# Fitting a nanobody to the helix and strand of an AsnC/Lrp domain

This site posed a problem of mixed chemistry. A helix bearing small aliphatic side chains lay beside a strand with threonines, an aspartate and accessible backbone groups, and a loop added a phenylalanine. A binder had to cover the apolar surface while compensating any polar groups it stripped of water. The target was an AsnC/Lrp ligand binding domain-containing transcription regulator from Actinomycetes.

Target sequence: MITAIVMIHAEAARIPETAQALADLEGVAEVYSCAGDVDLIAVVRVRDHEQIAEVVTQRINKTAGVLRTDTHIAFKSYARADVEAGFSIGE

Starting nanobody sequence: QVQLQESGGGLVQAGGSLRLSCAASGSIRSRDYMGWYRQAPGKQREFVAISTGGKTYAAGSVKGRFTISRDNAKNTVYLQMNSLEPEDTAVYYCNVFTNTAYYWGQGTQVTVSA

All structures and binding effects here came from computation, not measurement. Numbering runs sequentially along each chain, without an antibody scheme.

In the starting model, the nanobody's Tyr33 (CDR1) and Asn99 (CDR3) hydrogen-bonded to the target strand, while Phe97 and Tyr102 (CDR3) lay against the helix. Ile50 (CDR2) met target Phe75, and framework Tyr37 met target His49. Each mutant was a nanobody variant built on, and compared with, the best design so far, called the template.

## CDR3 and its neighbours across helix and strand

The affinity of p.Thr100Pro + p.Tyr102Pro was estimated to be lower than the template's. In CDR3, Thr100 had grazed target Thr57 and Tyr102 had rested on target Ala53, but the mutant could not be placed reliably. Two prolines may have restricted the loop's backbone too severely.

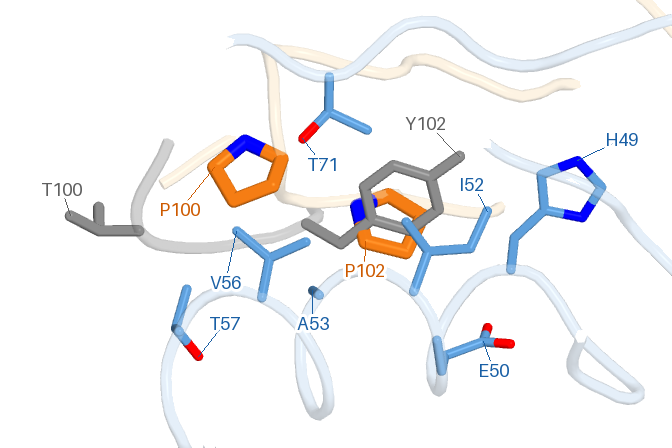
Substitutions p.Thr100Pro + p.Tyr102Pro, with old side chains gray, new ones orange, and target residues, including Ala53 and Thr57, blue. Each close-up shows one of several predicted models, with close polar atoms joined by dashes; the description keeps to bonds found in a majority of the models.

Predicted affinity after p.Phe97His + p.Asn99His stood below the template's. Phe97 had covered target Ala53, Val56 and Thr71, while Asn99 had hydrogen-bonded to target Thr69 and, through its backbone, Asn61. No dependable binding geometry emerged. Histidine was perhaps too polar for the first position or too bulky for the second.

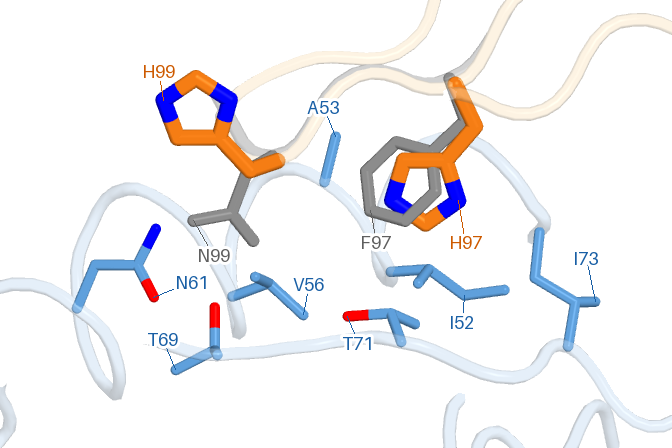
Substitutions p.Phe97His + p.Asn99His, overlaid on the earlier pose, with target Val56, Thr69 and Thr71.

The p.Ile50Arg + p.Ala101Leu mutant was predicted to associate less readily than the template. Ile50 had offered an apolar surface to target Phe75, whereas CDR3's Ala101 had only brushed target Thr57. A long, charged arginine may have fitted poorly, although the mutant's placement was uncertain and the leucine could also have contributed.

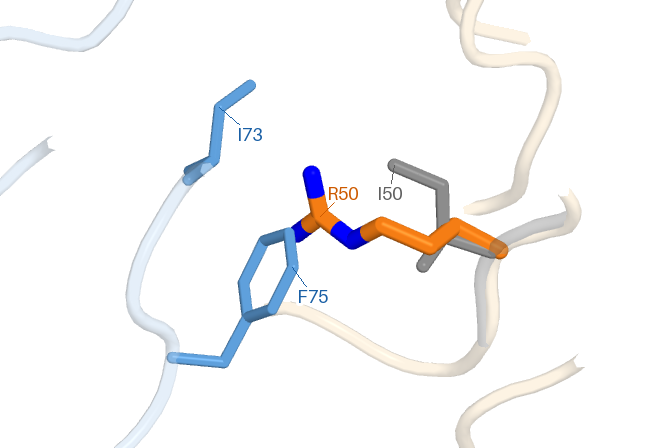
Substitution p.Ile50Arg, overlaid on the earlier pose, with target Ile73 and Phe75.

For p.Tyr33Arg + p.Tyr102Asn, estimated affinity was lower than the template's. Tyr33 had hydrogen-bonded to the backbone of target Thr71, and Tyr102 had covered target Ala53. Exchanging both rings for strongly polar groups plausibly cost packing surface, though the resulting complex was too ill-defined to show it.

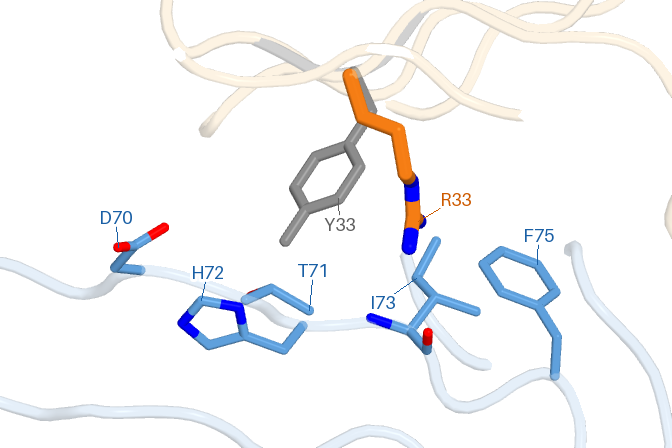
Substitution p.Tyr33Arg, overlaid on the earlier pose, with target Asp70 through Ile73.

Computed affinity after p.Tyr33Phe + p.Asn99Lys fell below the template's. Phenylalanine lacked the hydroxyl that had reached target Thr71, and lysine replaced the compact amide beside target Thr69 with a long cation. Either might have disturbed recognition of the strand, and the model gave no trustworthy orientation.

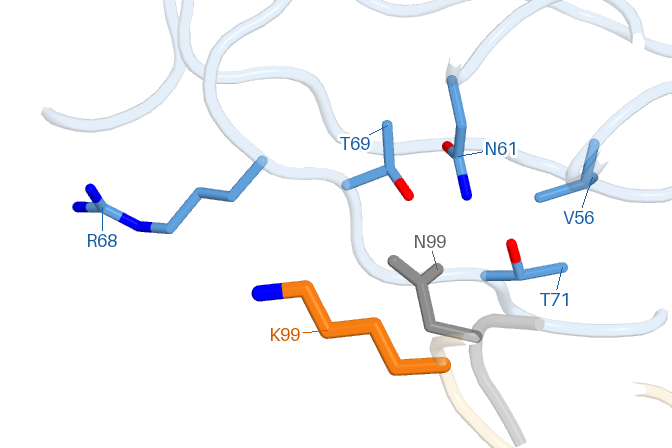
Substitution p.Asn99Lys with target Asn61, Arg68 and Thr69.

The p.Tyr57Met + p.Asn99Asp mutant was predicted to associate more readily than the template, and replaced it. In CDR2, Tyr57 had lacked a steady partner, whereas Met57 reached target Phe75. Asp99 kept the bonds to target Asn61 and Thr69, added hydrogen bonds to the side chain and backbone of Thr71, and nestled against Val56 and the strand. A short carboxylate is well suited to accepting bonds from hydroxyls and backbone amides, but either substitution could have supplied the gain.

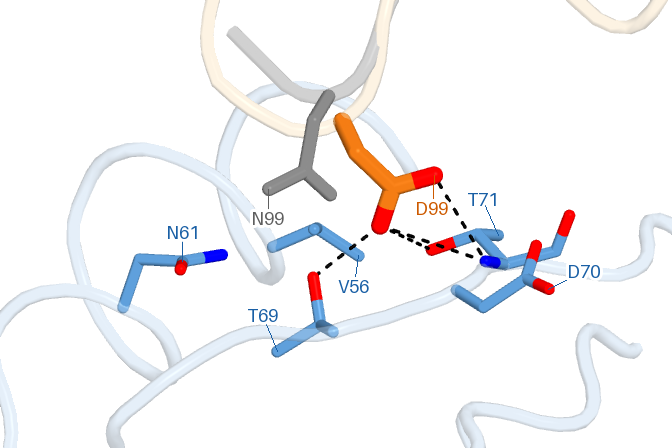
Substitution p.Asn99Asp with target Asn61, Thr69 and Thr71.

## Polar contacts along the strand

The affinity of p.Tyr33Phe alone was estimated to be close to the new template's. There, Tyr33 hydrogen-bonded to the backbone of target Thr71 and Ile73 and leaned on Ile73. Phe33 gave up the bonds but lay against both residues, suggesting that the ring mattered more than its hydroxyl.

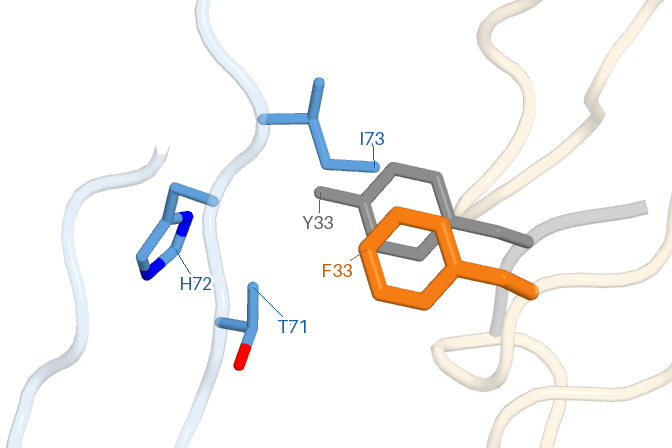
Substitution p.Tyr33Phe with target Thr71, His72 and Ile73.

Predicted affinity after p.Arg31His + p.Tyr33Phe stood below the template's. CDR1's Arg31 had formed a salt bridge with target Asp70, which His31 scarcely reached. Elsewhere, nanobody Lys55 gained contact with target Phe75, and Tyr37 left target His49. Since Phe33 sat as before and had been about neutral alone, the lost salt bridge was the likeliest cause.

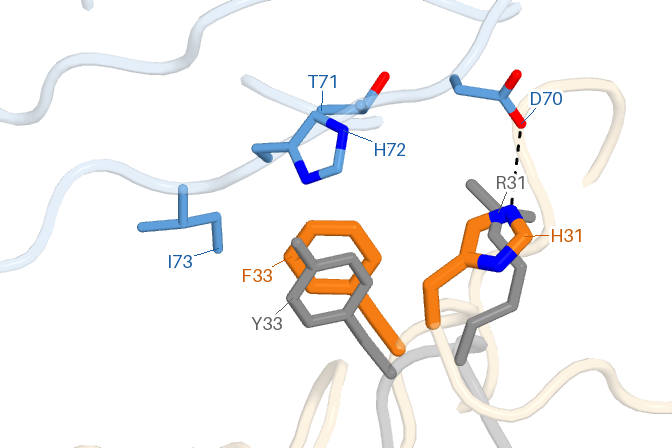
Substitutions p.Arg31His + p.Tyr33Phe with target Asp70 through Ile73.

The p.Phe97Asn + p.Asp99Glu mutant was predicted to associate far less readily than the template. Phe97 had spanned target Ala53, Val56, Thr71 and Ile73, next to the hydrogen bonds made by Asp99. Shrinking the apolar residue while lengthening the acid probably compromised both sets of contacts, and no reliable arrangement was found.

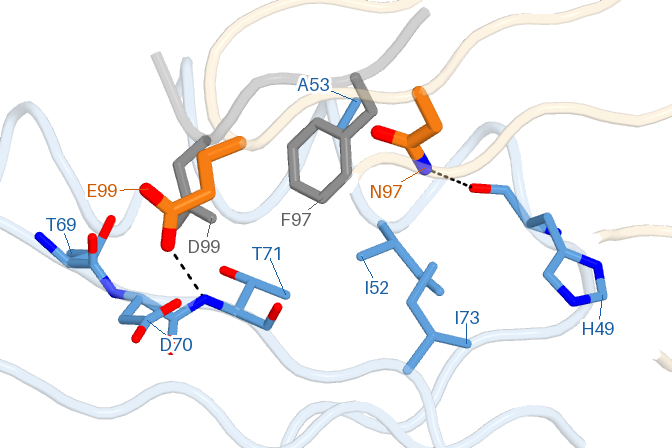
Substitutions p.Phe97Asn + p.Asp99Glu with target Ala53, Thr69 and Thr71.

Estimated affinity for p.Thr52Ile + p.Asp99Asn was far lower than the template's. CDR2's Thr52 had made no persistent target contact, and the mutant's position was unresolved. Losing the carboxylate at target Thr71 may have hurt, but the starting design had accommodated Asn99, so the contacts did not fully explain so large a drop.

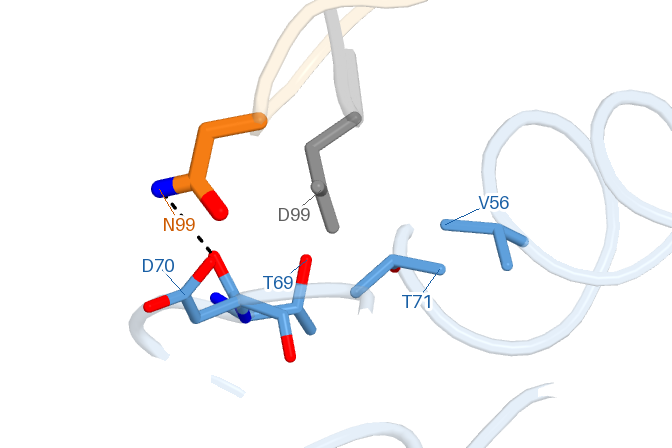
Substitution p.Asp99Asn with target Val56, Thr69 and Thr71.

Modelled affinity after p.Asp99Ser stood below the template's. Ser99 made backbone hydrogen bonds to target Asn61 and Thr69 but lost the aspartate's packing and its bonds to target Thr71, presumably for lack of reach. New contacts from nanobody Tyr37 to the backbone of target Glu50, and from Lys55 to target Phe75, did not compensate.

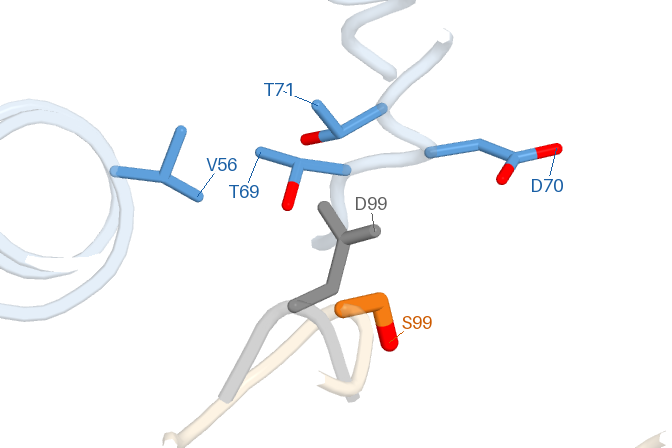
Substitution p.Asp99Ser with target Thr69, Asp70 and Thr71.

The p.Arg31Asn + p.Thr100Ser mutant was expected to associate far less readily than the template. Neutral asparagine could not reproduce the salt bridge to target Asp70, whereas Thr100 had only skimmed target Thr57. That pointed toward Arg31, although the complex was poorly defined and an effect of serine on CDR3 remained possible.

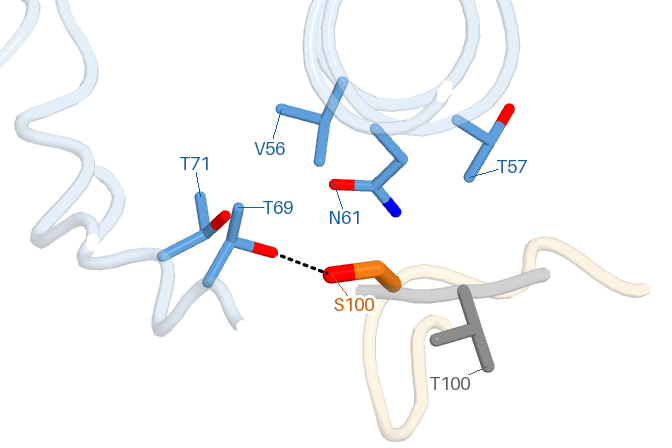
Substitution p.Thr100Ser with target Val56, Thr57 and Asn61.

## The helix–strand junction

The affinity of p.Ile50Val + p.Phe97Asp was estimated to be far lower than the template's. Valine shortened the side chain facing target Phe75, and aspartate put a charge where a ring had covered target Ala53 and Val56. Burying that charge would probably be costly, though no credible complex was available for apportioning the loss.

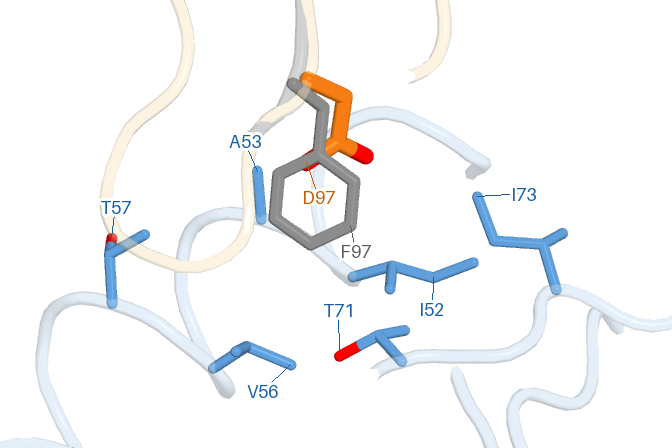
Substitution p.Phe97Asp, overlaid on the earlier pose, with target Ala53, Val56 and Ile73.

Predicted affinity after p.Asp99Glu alone stood below the template's. Glu99 still hydrogen-bonded to target Asn61 and Thr69, but it lay along target Arg68 and Thr69 and no longer engaged Thr71. With the charge unchanged, the extra methylene apparently carried the carboxylate out of register.

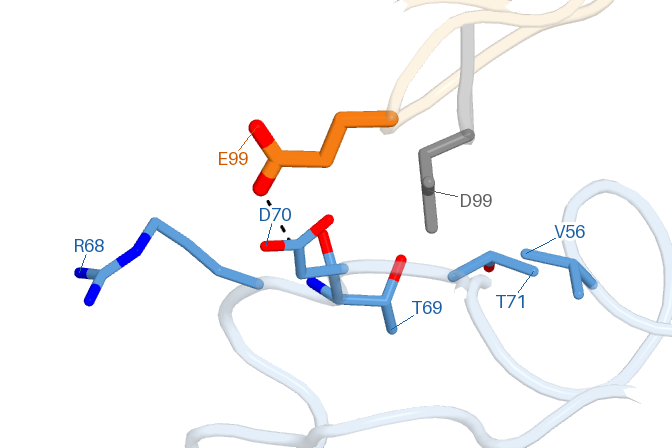
Substitution p.Asp99Glu with target Arg68, Thr69 and Thr71.

The p.Lys55Val + p.Asp99Tyr mutant was predicted to associate far less readily than the template. CDR2's Lys55 had made only glancing contact with target Phe75, whereas Asp99 had fitted closely between target Val56 and the strand. Tyrosine was plausibly too large there, but the mutant could not be positioned with confidence, and valine's share was unknown.

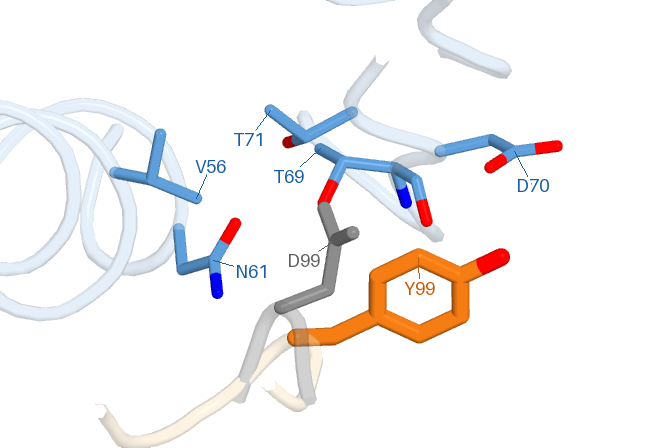
Substitution p.Asp99Tyr with target Val56, Thr69 and Thr71.

## The rim at target Phe75 and Ala53

For p.Lys55Tyr + p.Thr56Pro, estimated affinity was lower than the template's. Both original CDR2 residues had lightly touched target Phe75, and neither replacement held a steady contact. Nanobody Asp99 also lost its packing against target Asp70 and Thr71, suggesting that altering CDR2 had shifted how CDR3 sat.

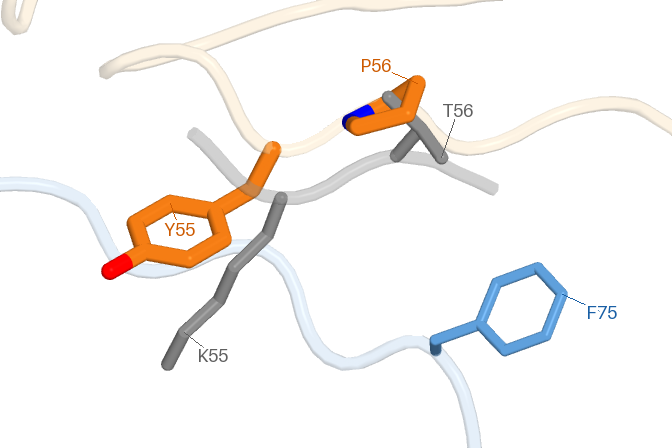
Substitutions p.Lys55Tyr + p.Thr56Pro with target Phe75.

Computed affinity after p.Tyr102Leu stood above the template's, and the substitution was carried forward. Leucine rested on target Ala53 just as tyrosine had, so the contacts alone did not explain the gain. A smaller aliphatic side chain may have fitted the alanine's methyl group more comfortably.

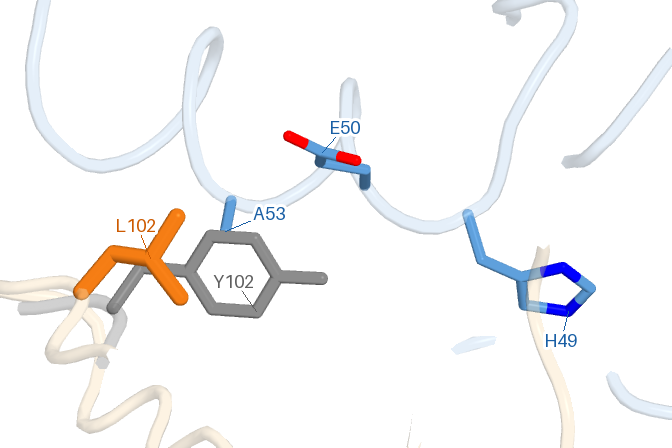
Substitution p.Tyr102Leu with target His49, Glu50 and Ala53.

The p.Thr56Gly + p.Ala101His mutant was predicted to associate more readily than that template, and both substitutions were kept. Like their predecessors, Gly56 only grazed target Phe75 and His101 only grazed target Thr57, while nanobody Tyr37 lost contact with target His49. These contacts offered no clear explanation, although glycine may have let CDR2 relax.

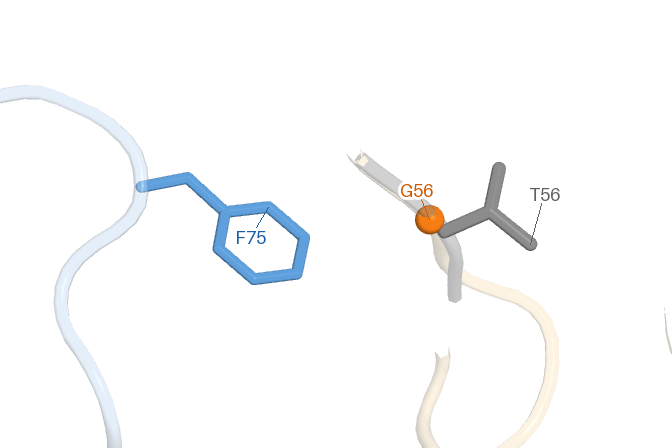
Substitution p.Thr56Gly with target Phe75.

## The whole interface

That mutant was the best design overall, carrying p.Thr56Gly + p.Tyr57Met + p.Asn99Asp + p.Ala101His + p.Tyr102Leu. Its predicted binding was far better than the starting nanobody's, and its interface was modelled with confidence.

Final nanobody sequence: QVQLQESGGGLVQAGGSLRLSCAASGSIRSRDYMGWYRQAPGKQREFVAISTGGKGMAAGSVKGRFTISRDNAKNTVYLQMNSLEPEDTAVYYCNVFTDTHLYWGQGTQVTVSA

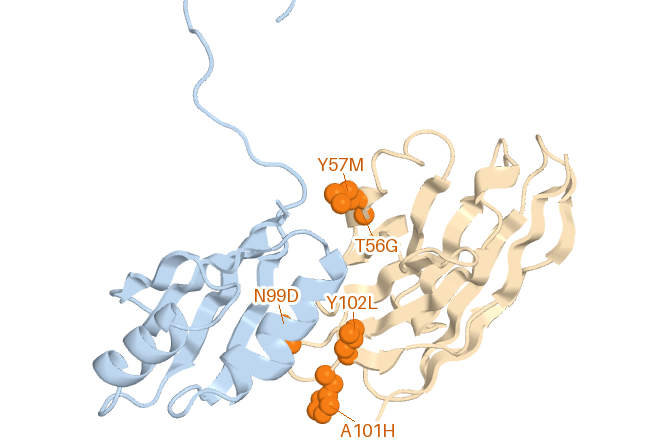
The final complex, with the target pale blue, the nanobody pale orange, and side chains that differ from the start as orange spheres.

The framework also took part in this model. Its Arg45 formed a salt bridge with target Glu50, against which nanobody Tyr37 and Trp104 rested, and its Phe47 joined Met57 at target His49.

The predictions favored a binder that paired apolar cover of the helix with precise hydrogen bonding to the strand. At binder position 99 that meant aspartate, which engaged target Thr69 and Thr71 despite the like charge of nearby Asp70, and outperformed both serine and glutamate. Leucine was preferred to tyrosine at 102, over target Ala53, and either tyrosine or phenylalanine served at 33. On the less direct evidence of paired substitutions, the models favored Phe97 across helix and strand, Arg31 opposite target Asp70, Ile50 retained, Met57 against target Phe75, and Gly56 together with His101. They disfavored designs that put polar residues at 97, resized the side chain at 99, removed the arginine at 31, or introduced prolines into CDR2 or CDR3.